# Reading a Designed Interface on Glutaredoxin

Target, a glutaredoxin from Spirochaetota: MNFADLPFERKIGQKSDRNIVVYALSTCGFCKKAMSFLDEEGFSYSYIHVDKIPLETKNELKKELKEKFNENVAFPFAIFDDQEHLVGFIRPDWERTLGLEKR
Starting binder, an 86-residue minibinder: NPRIIRRIIRRIIRILRRRLRRIRRRRRLLRQQGGGEEEEEELELQEDHLMSMLVIAERALRSGEVRRYRRTIIRNYNLFIDVLRQ

Folding the sequences together gives this model.
């Protein structure tokens, strides 16, 4: 599957130096918290609600994510600069990944 | 009281893990029998919600930030249970 063919939505913020992609369920509270965090911190990101695409496409997507990152898929599933990934929204983990750790 | 919160989260994890095993077993059986595509699709979505709740609950225990995530963990669990009741 080519990830570029998925119906991603784009959210524009002041910080566009990172390539952030969020795979989410539309009814998932932690998915909403993760994206609200990105909004609050001013990051640009792309997202997709995988519960709103055909199941066959969703299954192929999950296989690709599991294979690429060697990780069981759970939501939110976030990818940073095509290299790092985080599963679930735990604020300290996201802050560390995005270089927002406080002293 | 963090001890009480941790106990609640551990109980939720046990319930979620038990349900996840049942869902995975049922999905396997449906695939072997053929048919039941509508039921299998519903169970696949339930599995996604269960896995997503488990990841957060387990990390909350590990991180020690149980107060921060308590309300959201319980809310998501209750919403999921309501969906399962039809």
């Amino acid at each position: 599957m080519n990830f570029a063919d998925l119906p991603f939505e784009r959210k524009i913020g002041q910080k566009s130096d990172r390539n952030i992609v969020v795979y989410a369920l539309s009814t998932c509270g932690f998915c909403k918290k993760a994206m609200s965090f990105l909004d609050e911190e001013g990051f640009s990101y792309s997202y997709i609600h995988v519960d709103k695409i055909p199941l066959e496409t969703k299954n192929e997507l999950k296989k690709e994510l599991k294979e690429k990152f060697n990780e069981n898929v759970a939501f939110p599933f976030a990818i940073f600069d095509d290299q790092e990934h985080l599963v679930g929204f735990i604020r300290p983990d996201w802050e560390r990944t995005l270089g927002l750790e406080k002293r | 009281n963090p001890r009480i919160i941790r106990r609640i989260i551990r109980r939720i994890i046990r319930i979620l893990r038990r349900r996840l095993r049942r869902i995975r077993r049922r999905r396997r059986l449906l695939r072997q029998q053929g048919g039941g595509e509508e039921e299998e699709e519903e169970l696949e979505l339930q599995e996604d919600h269960l896995m997503s709740m488990l990841v957060i609950a387990e990390r909350a225990l590990r991180s020690g930030e149980v107060r921060r995530y308590r309300r959201t963990i319980i809310r998501n669990y209750n919403l999921f249970i309501d969906v399962l009741r039809q």

Everything below, structures and binding effects alike, is computational prediction; no experimental measurement was used.

## The site and the helices that meet it

The target offers a greasy surface edged with positive charge. Phe30, Phe75, Phe89 and Ile90 supply much of the nonpolar area, with Leu25 and Leu55 further along. Lys58 and Lys62 form a basic patch, and Arg91 and Pro92 lie at another edge.

The binder meets this surface mainly with helix 2, helped by helix 3. In the starting model, the binder's Glu44 and Asp48 form salt bridges with Lys58 and Lys62, Ser52 hydrogen-bonds to the backbone of Phe75, and Tyr69 does the same at Arg91. This starting design is the first baseline.

## The Phe30 and Phe89 surface

The first candidate carries p.Ile56Gln/Thr72Ile. On helix 2, Ile56 packs against the target's Phe30, Gly88 and Phe89; on helix 3, Thr72 touches Phe30 and Lys33. On the matter of p.Ile56Gln/Thr72Ile, binding is predicted to improve, and both mutations enter the baseline. Gln56 still packs on Phe30 and Phe89 and now hydrogen-bonds to the backbone of Phe89, while Ile72 keeps the contacts of Thr72. The added hydrogen bond probably helps, though the pair does not separate the two effects.

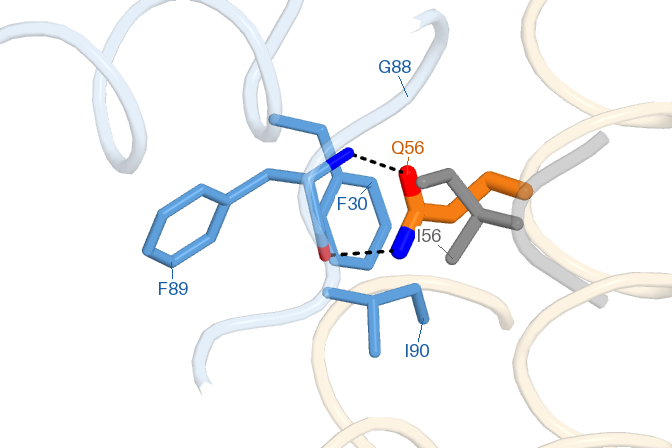
Close-up of p.Ile56Gln beside the target's Phe30, Gly88, Phe89 and Ile90, with the old side chain gray, the new one orange and the target's residues blue. Only one of the repeated predictions is pictured each time, with dashes for its possible hydrogen bonds; the discussion ignores those that don't recur across predictions.

Another candidate combines p.Asp48Pro/Tyr69Glu. Asp48, on helix 2, packs on Leu25 and Phe75 and pairs with Lys58 and Lys62. Tyr69, on helix 3, packs on Phe30 and Ile90 and hydrogen-bonds to the backbone of Arg91. Carrying p.Asp48Pro/Tyr69Glu, the binder is predicted to bind far worse than the running best, so the baseline stands. The model gives no trustworthy placement, so new contacts cannot be read. Proline tends to disrupt a helix, a likely contributor here.

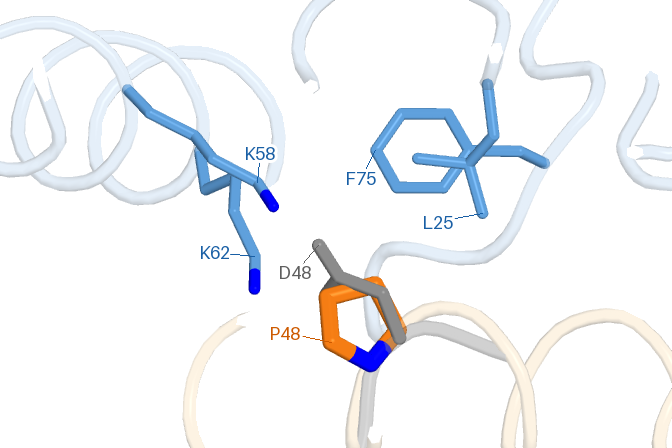
Close-up of p.Asp48Pro, laid onto the earlier design's pose, with the target's Leu25, Lys58, Lys62 and Phe75.

The candidate p.Gln56Ile/Ile72Gln exchanges the residue types at two baseline positions. Gln56 holds Phe30 and Phe89 and the backbone of Phe89; Ile72 packs on Phe30 and Lys33. If the binder undergoes p.Gln56Ile/Ile72Gln, its complex with the target is expected to form less readily, and the baseline is kept. Ile56 regains Gly88 and reaches Ile90 but loses the hydrogen bond, and Gln72 keeps only Phe30. The loss fits the idea that this surface rewards a polar partner at 56, but position 72 may share the blame.

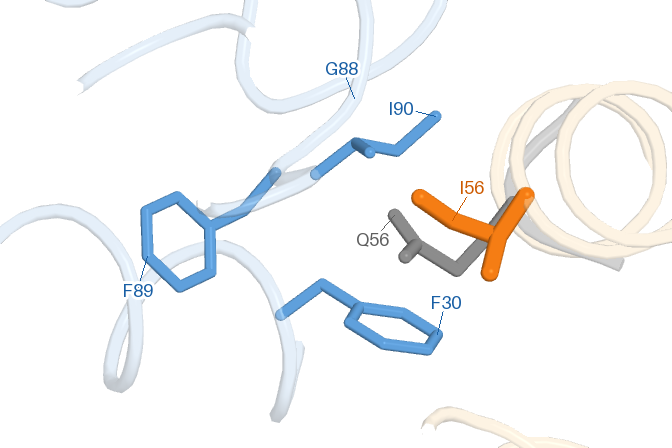
Close-up of p.Gln56Ile with the target's Phe30, Gly88, Phe89 and Ile90.

Next comes p.Gln56Glu/Asn76Phe. Gln56 has the contacts just described, and Asn76, on helix 3, only grazes Gly29 and Phe30. As far as binding the target goes, p.Gln56Glu/Asn76Phe is predicted to be strongly detrimental, and it is set aside. Glu56 retains the hydrogen bond and both phenylalanine contacts, while Phe76 settles on nothing steadily. A negative charge against so nonpolar a surface may be costly, but the contacts alone do not explain so large a drop.

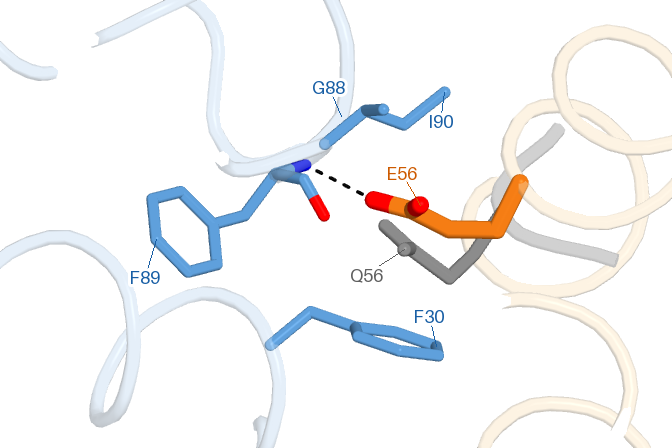
Close-up of p.Gln56Glu with the target's Phe30, Gly88, Phe89 and Ile90.

## The edge at Ile90 and Arg91

In p.Glu40Ala/Ala60Asp, both altered residues lie on helix 2 at the margin of the interface: Glu40 brushes Leu55 and Ala60 brushes Ile90. Versus the running best, the p.Glu40Ala/Ala60Asp variant is probably an equally good binder, and the baseline is left unchanged. Ala40 has no steady contact and Asp60 still only brushes Ile90. The model also loses Tyr69's contacts while Arg68 gains Phe30, so the contacts do not explain the even result.

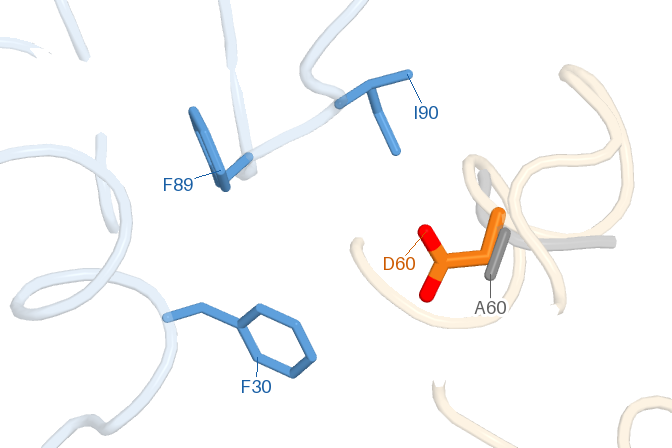
Close-up of p.Ala60Asp with the target's Phe30, Phe89 and Ile90.

The candidate p.Ser63Ala/Tyr69Phe alters Ser63, which lightly touches Ile90 from helix 2, and Tyr69, which packs on Phe30 and Ile90 and hydrogen-bonds to the backbone of Arg91. Despite p.Ser63Ala/Tyr69Phe, the complex is predicted to stay about as strong as before, and the baseline does not change. Ala63 keeps its light touch, while Phe69 holds Phe30 but loses Ile90 and the hydrogen bond. The tyrosine's hydroxyl therefore seems dispensable in this setting.

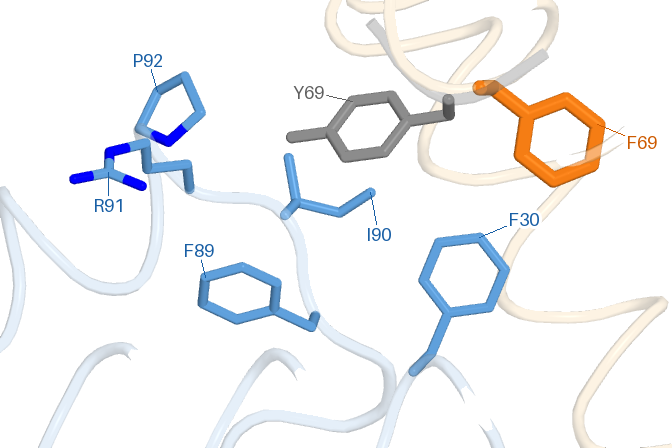
Close-up of p.Tyr69Phe with the target's Phe30, Phe89, Ile90, Arg91 and Pro92.

## The lysine patch and the Leu25 loop

Three helix 2 residues change in p.Asp48Val/His49Gln/Gln56Ile. Asp48 spans Leu25, Phe75 and the two lysines; His49 packs on Leu25 and Thr27 and hydrogen-bonds to Thr27; Gln56 serves Phe30 and Phe89. On the matter of p.Asp48Val/His49Gln/Gln56Ile, binding is predicted to suffer badly, and the baseline stays. No reliable placement emerges from the model. Valine cannot offer Lys58 and Lys62 a negative charge, which may be part of the cause.

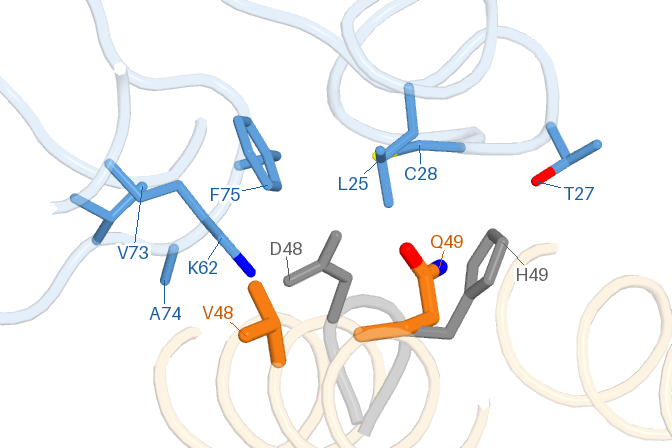
Close-up of p.Asp48Val/His49Gln with the target's Leu25, Thr27, Cys28, Lys62, Val73, Ala74 and Phe75.

The candidate p.Glu44Ser/Arg59Lys also works within helix 2. Glu44 packs on Leu55 and Lys58 and forms salt bridges with Lys58 and Lys62. Arg59 packs on Val87 and Ile90, hydrogen-bonds to the backbone of Val87, and pairs with the binder's own Glu71. Carrying p.Glu44Ser/Arg59Lys, the binder is predicted to bind better than the running best, and both mutations join the baseline. Ser44 keeps a hydrogen bond to Lys58; Lys59 keeps the Val87 backbone bond and Ile90. Contacts are lost overall, so they do not explain the gain, though Asp48 still supplies a negative charge to both lysines.

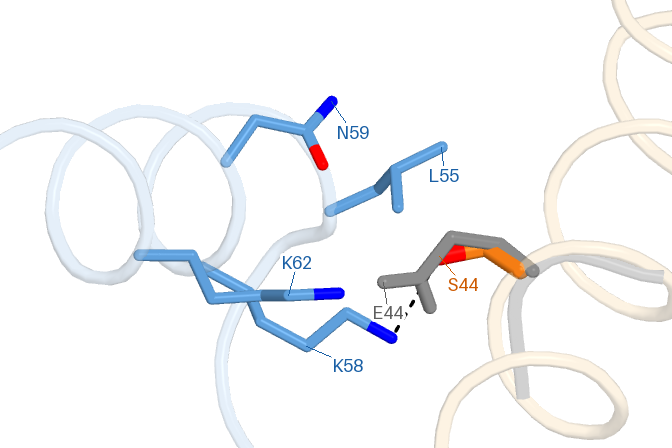
Close-up of p.Glu44Ser with the target's Leu55, Lys58, Asn59 and Lys62.

With p.Glu41Pro/Asp48Lys/Glu65Asp, the residues replaced are Glu41, packed on Leu55; Asp48, at the lysines, Leu25 and Phe75; and Glu65, a loop residue packed on Pro92. If the binder undergoes p.Glu41Pro/Asp48Lys/Glu65Asp, its complex with the target is expected to form far less readily, and the baseline holds. The modelled placement is again unreliable. Lys48 would face Lys58 and Lys62 with like charge, a plausible source of repulsion, although the other two mutations may contribute.

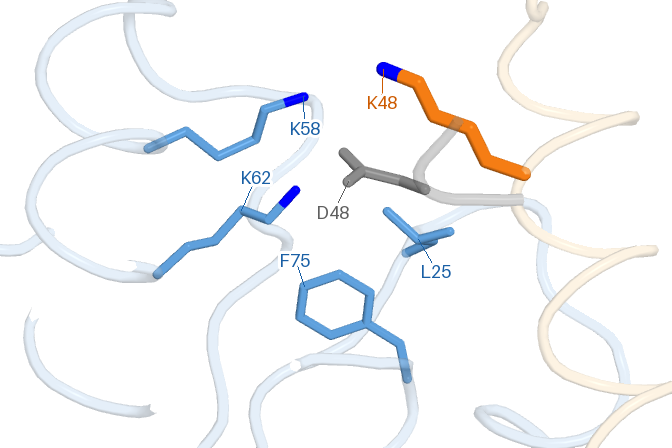
Close-up of p.Asp48Lys, laid onto the earlier design's pose, with the target's Leu25, Lys58, Lys62 and Phe75.

Asp48 changes again in p.Asp48Gly/Ile72Val, alongside Ile72, which packs on Phe30 and Lys33. As far as binding the target goes, p.Asp48Gly/Ile72Val is predicted to be severely detrimental, and the baseline remains. Val72 keeps both contacts, but Gly48 merely skims Leu25 and Phe75 and has no salt bridge. The binder's Arg27 also now sits near Lys62, like charge to like. Loss of the aspartate's charge is the likelier reason, though the pair was not split.

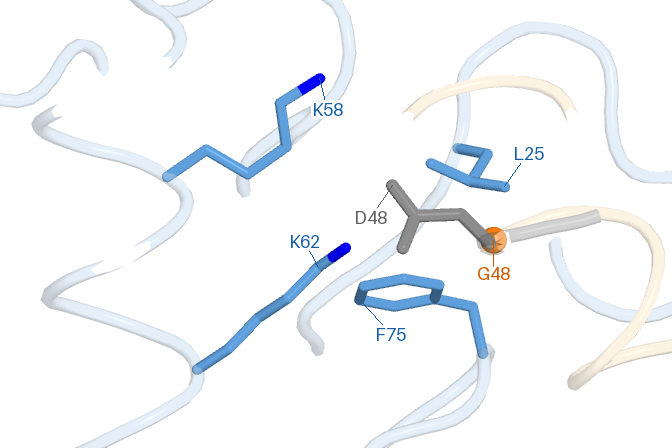
Close-up of p.Asp48Gly with the target's Leu25, Lys58, Lys62 and Phe75.

The candidate p.His49Glu/Met51Val/Val83Lys touches His49, which packs on Leu25 and Thr27 and hydrogen-bonds to Thr27; Met51, which skirts Asn72, Val73 and Ala74; and Val83, on helix 3, which has no steady contact with the target. Versus the running best, the p.His49Glu/Met51Val/Val83Lys variant is probably the stronger binder, and all three mutations are carried forward. Glu49 keeps the Thr27 hydrogen bond without the packing, Val51 still skirts Val73 and Ala74, and Lys83 remains clear of the target. With contacts reduced, the model offers no clear reason for the gain.

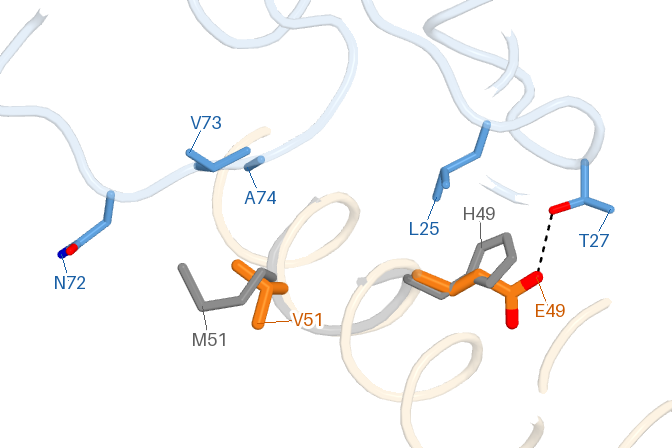
Close-up of p.His49Glu/Met51Val with the target's Leu25, Thr27, Asn72, Val73 and Ala74.

## Helix 3 and the length of helix 2

In p.Glu40Leu/Lys59Arg/Tyr69Trp, Glu40 brushes Leu55, Lys59 packs on Ile90 and bonds to the backbone of Val87, and Tyr69 holds Phe30, Ile90 and the backbone of Arg91. Owing to p.Glu40Leu/Lys59Arg/Tyr69Trp, the complex is predicted to weaken greatly, and the baseline is retained. Leu40 and Arg59 reproduce the earlier contacts. Trp69 adds Phe89 but loses the hydrogen bond. Its greater bulk may fit poorly, though the three mutations cannot be told apart.

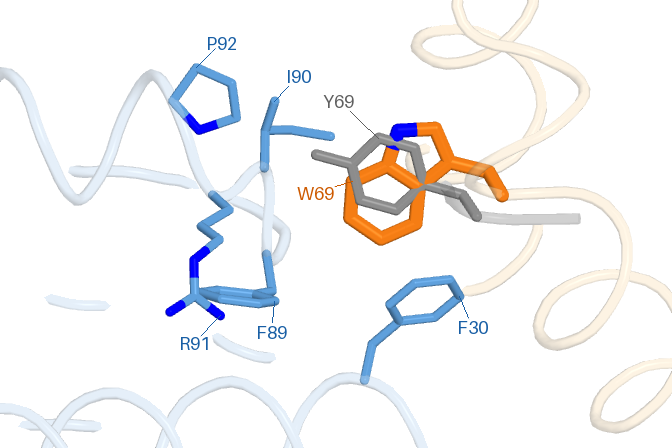
Close-up of p.Tyr69Trp with the target's Phe30, Phe89, Ile90, Arg91 and Pro92.

The candidate p.Gln56Leu/Asn76Met revisits Gln56, at Phe30 and Phe89, and Asn76, which grazes Gly29 and Phe30. On the matter of p.Gln56Leu/Asn76Met, binding is predicted to suffer, and the baseline stays in place. Leu56 packs on Phe30 and Ile90 but loses the bond to the Phe89 backbone; Met76 now packs on Phe30, while Ile73 lets go of it. The missing polar contact at 56 is a reasonable explanation, not an isolated one.

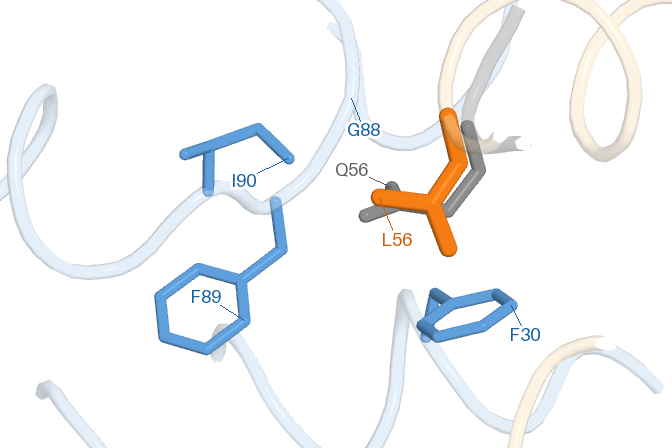
Close-up of p.Gln56Leu with the target's Phe30, Gly88, Phe89 and Ile90.

With p.Ser52Thr/Glu65Ile, the mutations fall on Ser52, which packs on Phe75 and hydrogen-bonds to its backbone, and on Glu65, which lightly touches Pro92. Carrying p.Ser52Thr/Glu65Ile, the binder is predicted to bind worse than the running best, so neither is adopted. Thr52 preserves both contacts and Ile65 packs on Ile90, so the contacts do not account for the loss.

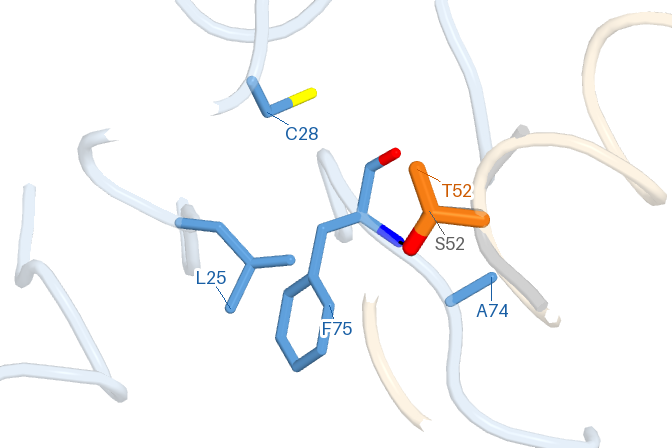
Close-up of p.Ser52Thr with the target's Leu25, Cys28, Ala74 and Phe75.

The candidate p.Val51Leu/Tyr69Arg/Ile72Met replaces Val51, which skirts Val73 and Ala74; Tyr69, at Phe30, Ile90 and the Arg91 backbone; and Ile72, at Phe30 and Lys33. If the binder undergoes p.Val51Leu/Tyr69Arg/Ile72Met, its complex with the target is expected to form less readily, and the baseline persists. Leu51 changes little, and Met72 adds Gly29. Arg69 keeps Ile90 but loses Phe30 and the hydrogen bond; the missing aromatic ring may matter most, though the combination leaves this open.

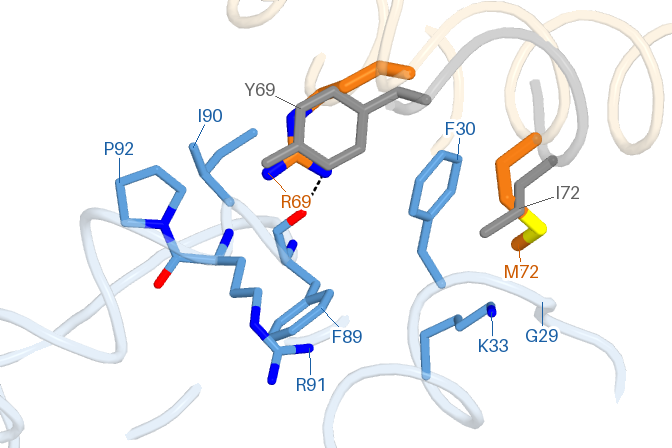
Close-up of p.Tyr69Arg/Ile72Met with the target's Gly29, Phe30, Lys33, Phe89, Ile90, Arg91 and Pro92.

In p.Glu40Asp/Glu49Pro, Glu40 brushes Leu55 and Glu49 hydrogen-bonds to Thr27, both from helix 2. As far as binding the target goes, p.Glu40Asp/Glu49Pro is predicted to be highly detrimental, and the baseline is unchanged. The model finds no dependable placement. Proline within the helix is the probable culprit, since shortening Glu40 to aspartate alters only a marginal contact.

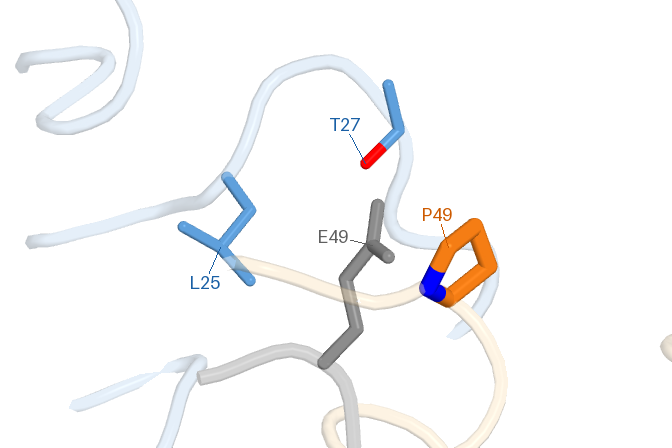
Close-up of p.Glu49Pro, laid onto the earlier design's pose, with the target's Leu25 and Thr27.

## What this target wants from a binder

The overall best design is the starting binder with p.Glu44Ser/His49Glu/Met51Val/Ile56Gln/Arg59Lys/Thr72Ile/Val83Lys, predicted to bind far better than the start.

Best design: NPRIIRRIIRRIIRILRRRLRRIRRRRRLLRQQGGGEEEEEELSLQEDELVSMLVQAEKALRSGEVRRYRRIIIRNYNLFIDKLRQ

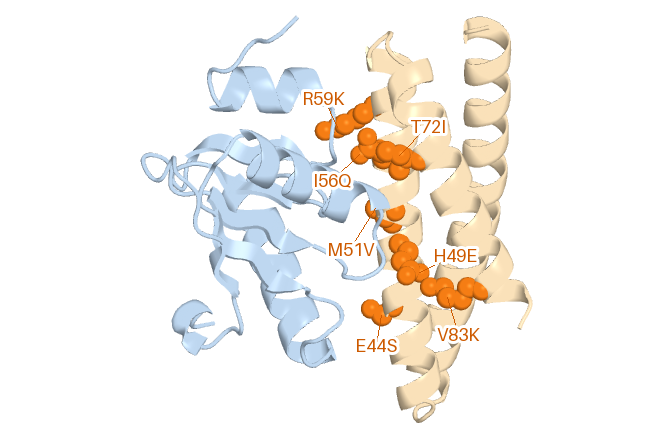
The whole final complex, with the target pale blue, the binder pale orange and the side chains that differ from the start shown as orange spheres.

The predictions favor a negative charge at position 48, facing Lys58 and Lys62: every candidate that replaces Asp48 falls far behind, although always in company with other mutations. Position 56 favors neutral, polar glutamine, which packs on Phe30 and Phe89 while bonding to the Phe89 backbone; isoleucine, leucine and glutamate all appear in weaker candidates. Position 69 favors tyrosine or phenylalanine, with glutamate, arginine and tryptophan all found in losing combinations.

Other preferences are less certain. Ile72 suits the nonpolar face of Phe30, Ser52 serves Phe75, and Ser44, Glu49 and Lys59 belong to improved combinations whose individual effects remain unknown. Positions 40 and 60 tolerate p.Glu40Ala/Ala60Asp without a predicted loss. What to avoid is clearer: proline within helix 2, which appears only in candidates predicted to be far worse, and positive charge facing the target's lysines.